Biochemist: The target, a DUF5615 domain-containing protein from Rhizobium rhizogenes, is: MKLLVDECLSPQLAQRARDAGFGESSHVTWMNKAGWKDWELKGFILEGDWTFVTINSVDFRGPRSNPGSSGEYAGVDLHAGLICFNAPDGIRRDAQLEMLDAAIQIIEEHGGEIINMLIEVTLEDDGIEAQIFSLPPQELD

The starting nanobody is: QVQLVETGGGLVQPGGSLRLSCTASGFNFDIWNMTWYRQAPGKQRELVAVIRARSESANYTDSVRGRFTISRDNTKNMVYLQMNSLKPEDTAVYYCNVGGLNSWGQGTQVTVSS

The predicted pose of the binder on its target:
Amino acid sequence: MKLLVDECLSPQLAQRARDAGFGESSHVTWMNKAGWKDWELKGFILEGDWTFVTINSVDFRGPRSNPGSSGEYAGVDLHAGLICFNAPDGIRRDAQLEMLDAAIQIIEEHGGEIINMLIEVTLEDDGIEAQIFSLPPQELD
Amino acid sequence: QVQLVETGGGLVQPGGSLRLSCTASGFNFDIWNMTWYRQAPGKQRELVAVIRARSESANYTDSVRGRFTISRDNTKNMVYLQMNSLKPEDTAVYYCNVGGLNSWGQGTQVTVSS
């Protein structure tokens, strides 16, 4: 499993992921993909079997109230997982690292990979909550 | 790796009180919000209370607001649930949880019966 960290997040998250045992993890800027459109980046993510890490991303995750109902993953049958942080704009690197550590905890509890899953990590005030969902969402009647 | 051990349950009369404890290990307790859930026989597990990591502010489901108090001790990696004015409807197995992770202890049985 290898994590690709979105452009707006600190490159230190990629190094933290490597230190945690995901040795091929990288950052969008290290892959020369800075400034790519979401649909272009999606192609790169899926072709490379990347687990993608992003923040507050309606374009990838869809609306926070209904994850996967839209966005770049809504029509994807097979992917290596999406990790979406939810936090106020401009969160500091320390908070980003704590949120990544929380996502890694969930990955480990889930058996070491998150194929066709979404991890939502939410920072509320000074505490972390996290959930894991199917992505695309499984339909209920 | 995550371990959660709930204690303090028992049999109590309506209007009585109990204090539940949860000992947590295998993760960085200080950064996670902690939660109590309960599950009555034949029902889905439901949220009871949440306590935030450092501010220790708390939220409660409406049916327990004003009767239950969640607290935490970060030096001992413990979460508590003080339950007052207990009702038969509070009868359930109570579980603590780490920010919504799918790791559960055995829970502790609370039975409110005359």

Where do they meet?

Structural biologist: At an acidic patch of the target, comprising a helix from Glu98 to Glu109 and two strands joined by the Asp125–Asp126 loop. All three binder CDRs contribute, and numbering is sequential along each chain. Every structure and change in binding here comes from computation, not measurement.

Biochemist: Does N33L make the binder stick better?

Structural biologist: No, predicted binding worsens. In CDR1, Asn33 lies against the target's Gly127 and Glu129, hydrogen-bonding to Glu129 and pairing backbones with Ile128. The leucine candidate has no reliable pose, perhaps because its side chain cannot hydrogen-bond.

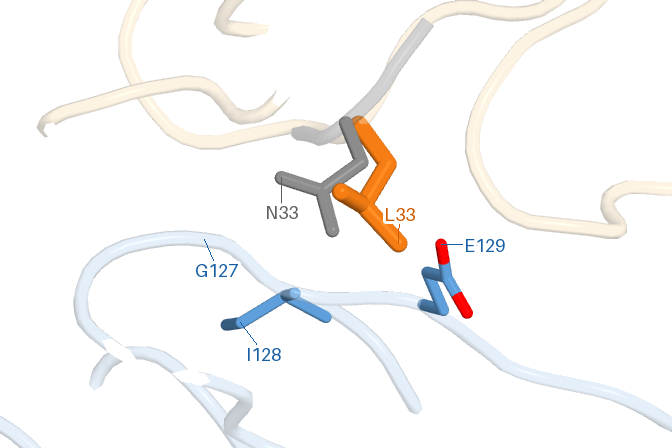
N33L overlaid on the earlier pose near Gly127, Ile128 and Glu129, with the old side chain gray, the new orange and target residues blue. The close-ups each come from a single predicted structure, whose polar contacts are dashed; the text follows the consensus of the predictions, so the two can differ.

Biochemist: How does W32F look?

Structural biologist: Poor; modelled binding deteriorates. Trp32 in CDR1 rests on the target's Ala102, Ile128 and Ala130, bridging helix and strand. Phenylalanine leaves the placement uncertain, possibly because its smaller ring covers less of this hydrophobic patch.

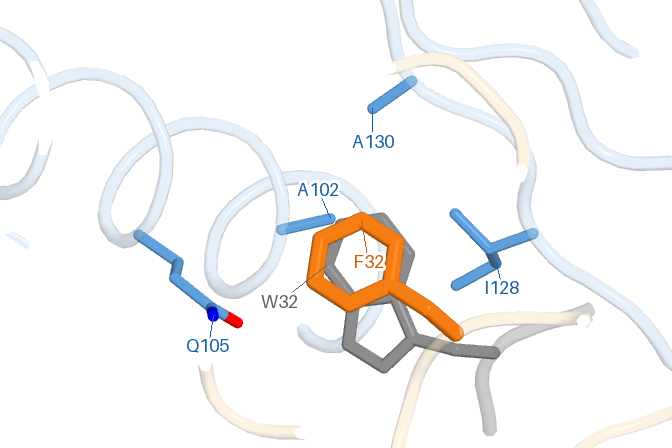
W32F beside the target's Ala102, Gln105, Ile128 and Ala130.

Biochemist: Would S55R make the binder better?

Structural biologist: Probably not; the prediction is worse. Ser55 in CDR2 hydrogen-bonds through its backbone to the target's Asp126. Arginine offers a complementary charge, yet no dependable pose emerges, so its bulk may suit this loop badly.

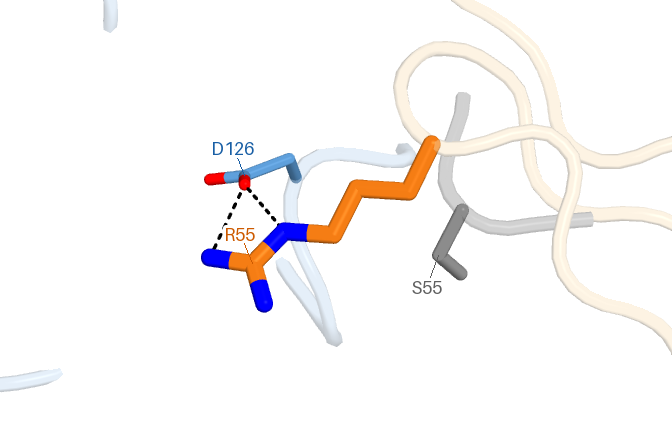
S55R beside the target's Asp126.

Biochemist: Is binding worse or better with A53I?

Structural biologist: Worse, as computed. Ala53 in CDR2 only grazes the target's Asp126 and Gly127. With isoleucine the complex cannot be placed reliably; a branched side chain may crowd the loop.

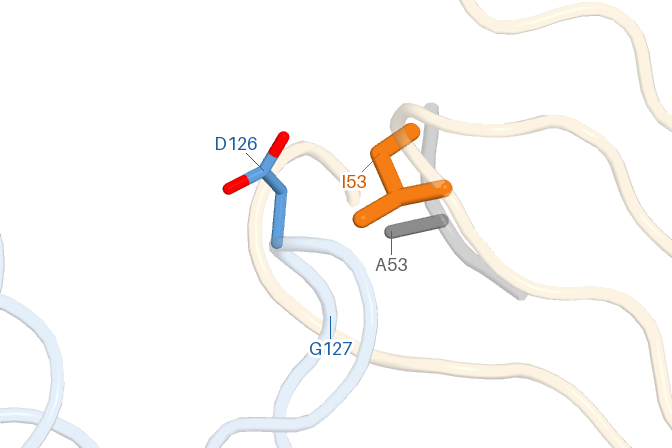
A53I beside the target's Asp126 and Gly127.

Biochemist: Does R54K strengthen binding?

Structural biologist: Yes, predicted binding improves. Arg54 in CDR2 forms a salt bridge with the target's Glu98 and leans on Asp126. Lysine keeps both contacts and adds a backbone hydrogen bond to Asp126, perhaps because its slimmer tip lets the loop settle. This becomes the best design so far.

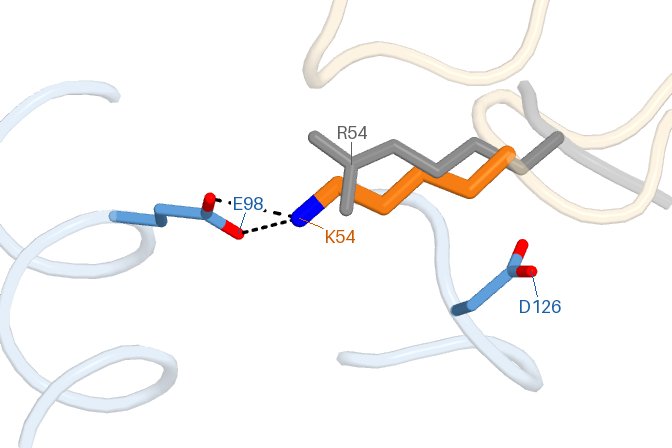
R54K beside the target's Glu98 and Asp126.

Biochemist: How does G99E look on that background?

Structural biologist: Very poor; modelled binding falls sharply. Gly99 in CDR3 pairs backbones with the target's Ala130, whereas glutamate hardly reaches it. The binder's Gly100 takes over that bond, Trp32 trades the target's Glu129 for Ile106, and Leu101 gains contact with Gln105, but Val2 loses its hydrogen bond to Glu109. An added side chain, especially an acidic one, seems to shift the fit.

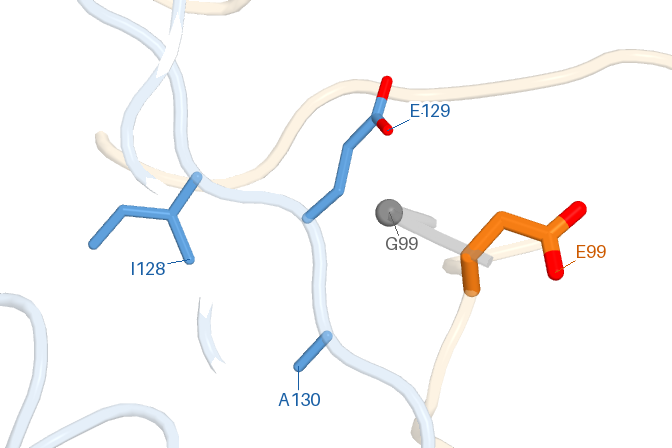
G99E beside the target's Ile128, Glu129 and Ala130.

Biochemist: Would S55G be an improvement?

Structural biologist: Probably not; it is predicted to be far worse. In the best design so far, Ser55 engages the target's Asp126 through both backbone and hydroxyl. Glycine gives no trustworthy pose, plausibly because it removes the hydroxyl and loosens CDR2.

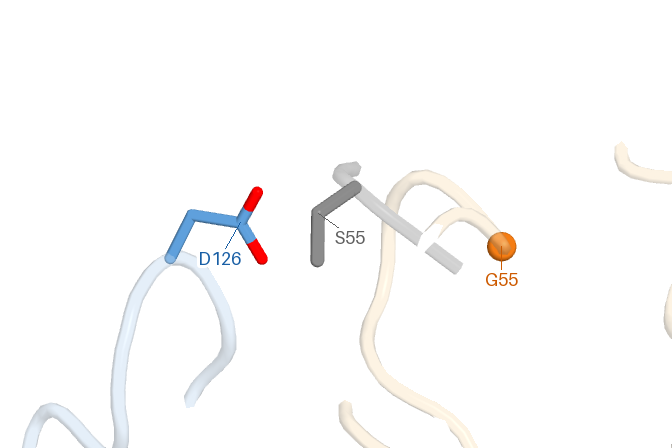
S55G overlaid on the earlier pose near the target's Asp126.

Biochemist: Is binding worse or better with S103K?

Structural biologist: Better, in the prediction. Ser103 in CDR3 just brushes the target's Glu109, while the longer, positive lysine reaches it to form a salt bridge, the likely source of the gain. Lys103 joins Lys54 in the best design so far.

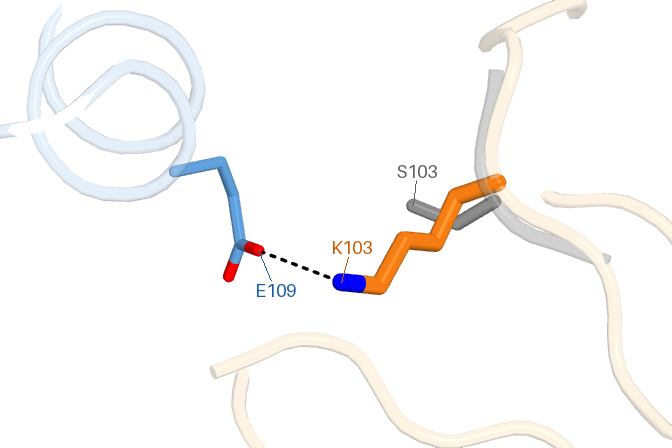
S103K beside the target's Glu109.

Biochemist: Does the reversion K54R help the binder stick?

Structural biologist: No, computed binding is much worse. Arginine retains the salt bridge to the target's Glu98 and the contact with Asp126, but loses the backbone hydrogen bond there. The binder's Asn33 and Ser55 also lose hydrogen bonds, to the Glu124 backbone and Asp126 respectively. Shape evidently matters alongside charge.

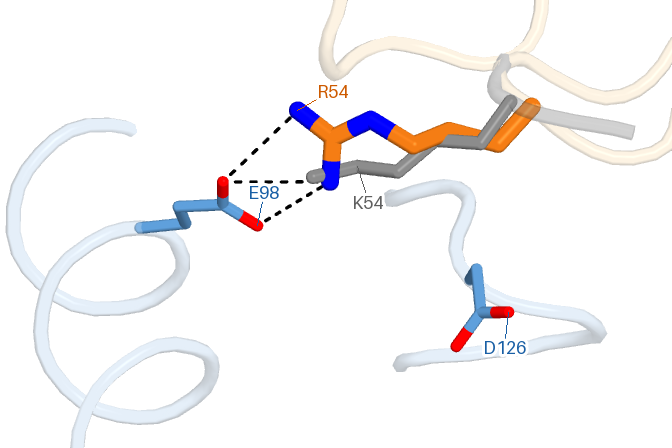
K54R beside the target's Glu98 and Asp126.

Biochemist: How does K54D look?

Structural biologist: Very poor; predicted binding drops steeply, with no reliable pose. The mutation puts a negative charge where Lys54 meets the target's Glu98 and Asp126, presumably replacing attraction with repulsion.

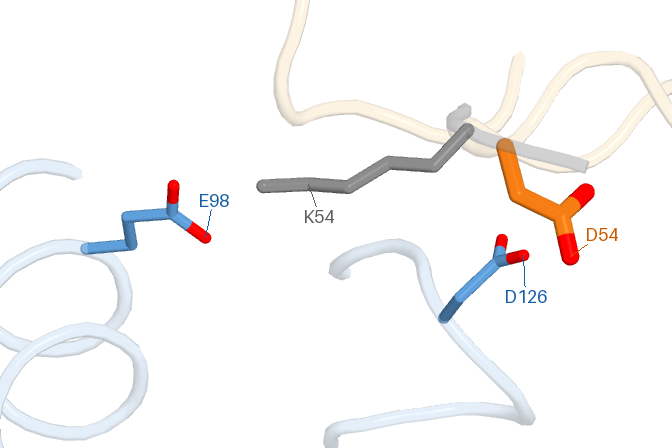
K54D overlaid on the earlier pose near the target's Glu98 and Asp126.

Biochemist: Would F27Q make the binder better?

Structural biologist: Probably, yes; modelled binding improves. Phe27 in CDR1 lies against the target's Gln105, which glutamine scarcely contacts. The binder's Gly26 loses its backbone hydrogen bond to Gln105, but Asn28 and Trp32 each gain a hydrogen bond to that residue, and Ile31 now meets Ala102. The benefit seems indirect, with neighbours resettling once the ring is gone. Gln27 stays in the best design so far.

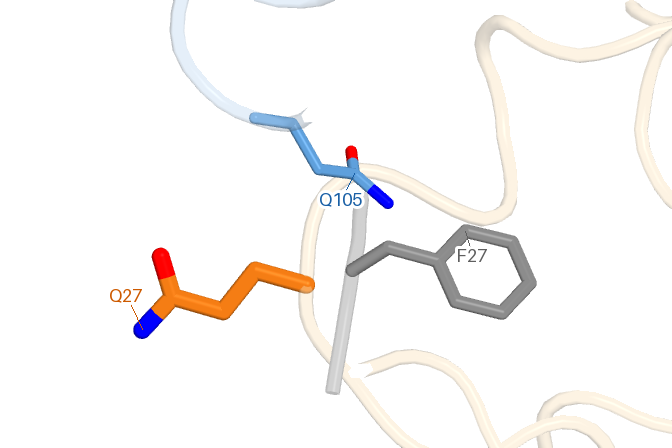
F27Q beside the target's Gln105.

Biochemist: Is binding worse or better with L101D?

Structural biologist: Far worse, as predicted. Leu101 in CDR3 covers the target's Ile106 and Ala130. Aspartate yields no dependable pose, probably because a short, charged side chain is ill suited to that nonpolar surface.

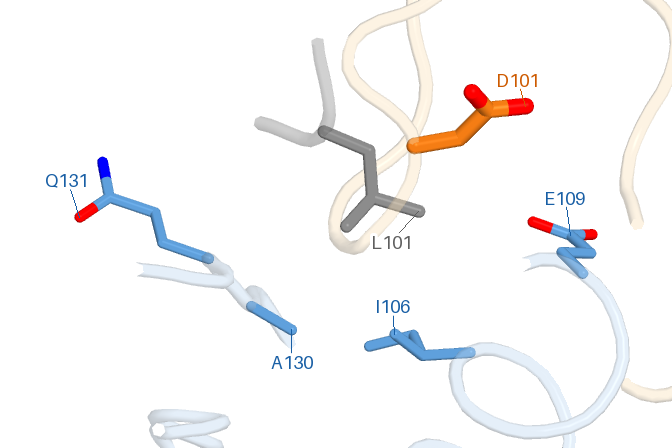
L101D overlaid on the earlier pose near the target's Ile106, Glu109, Ala130 and Gln131.

Biochemist: Does S55R improve binding on the present background?

Structural biologist: No, computed binding is far worse. Arginine does form a salt bridge with the target's Asp126, but it replaces serine's hydrogen bonds, and the binder's Ala53 and Lys54 lose their backbone bonds to Asp126 too. Gln27 gains a backbone bond to the target's Gln105. Apparently these gains cannot make up for the disrupted CDR2 network.

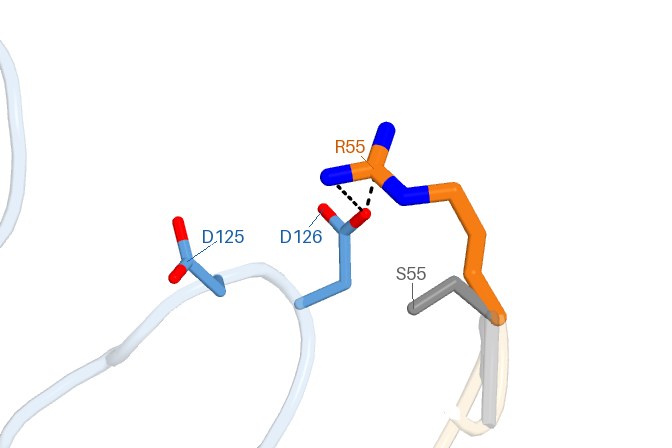
S55R beside the target's Asp125 and Asp126.

Biochemist: How does L101A look?

Structural biologist: Very poor; modelled binding deteriorates greatly. Alanine gives up leucine's contact with the target's Ile106 and only skims Ala130 and Gln131. No charge is introduced here, which suggests that hydrophobic bulk itself matters.

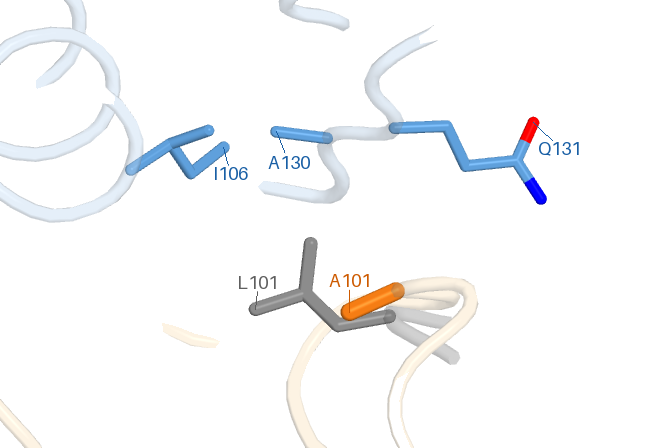
L101A beside the target's Ile106, Ala130 and Gln131.

Biochemist: Would K54G make the binder better?

Structural biologist: Probably not; the prediction is much worse, and the pose is uncertain. Glycine has no side chain to pair with the target's Glu98 or rest on Asp126, so merely avoiding a negative charge appears insufficient.

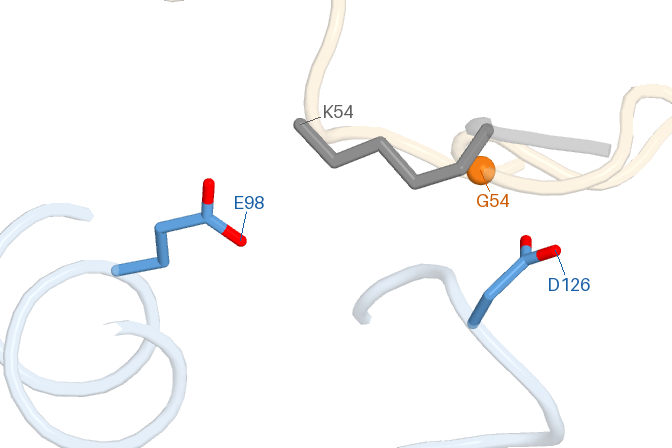
K54G overlaid on the earlier pose near the target's Glu98 and Asp126.

Biochemist: Which design comes out best overall?

Structural biologist: The one carrying F27Q, R54K and S103K, which has a confidently modelled interface and is predicted to bind far better than the start: QVQLVETGGGLVQPGGSLRLSCTASGQNFDIWNMTWYRQAPGKQRELVAVIRAKSESANYTDSVRGRFTISRDNTKNMVYLQMNSLKPEDTAVYYCNVGGLNKWGQGTQVTVSS

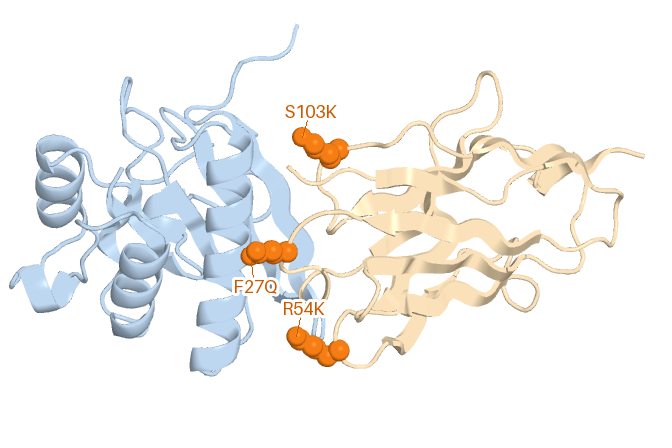
The whole final complex, with the target pale blue, the binder pale orange and side chains that differ from the start as orange spheres.

Biochemist: What does this target want from a binder?

Structural biologist: The predictions favor a hydrophobic core with precisely fitted polar contacts around it. The binder's large Trp32 and Leu101 cover the target's Ala102, Ile106, Ile128 and Ala130. Ile31, Asn33 and Gly99 pair backbones with the target strand, while Asn33's amide holds Glu129.

In CDR2, they favor lysine at 54 facing the target's Glu98, flanked by small Ala53 and Ser55, with all three hydrogen-bonding to Asp126. The binder's Arg52 pairs with Asp125, having begun on Glu124. Glutamine at 27 appears to let Asn28 and Trp32 engage the target's Gln105. Lysine is also favored at 103, although its salt bridge to Glu109 is not evident in the final model, where the binder's Gln1 and Val2 contact that residue.

The predictions argue against acidic residues at binder positions 54, 99 and 101, smaller side chains at 32 and 101, leucine at 33, bulk at 53, and glycine or arginine at 54 and 55. Even on this acidic surface, a positive charge seems to help only where it preserves the surrounding hydrogen bonds.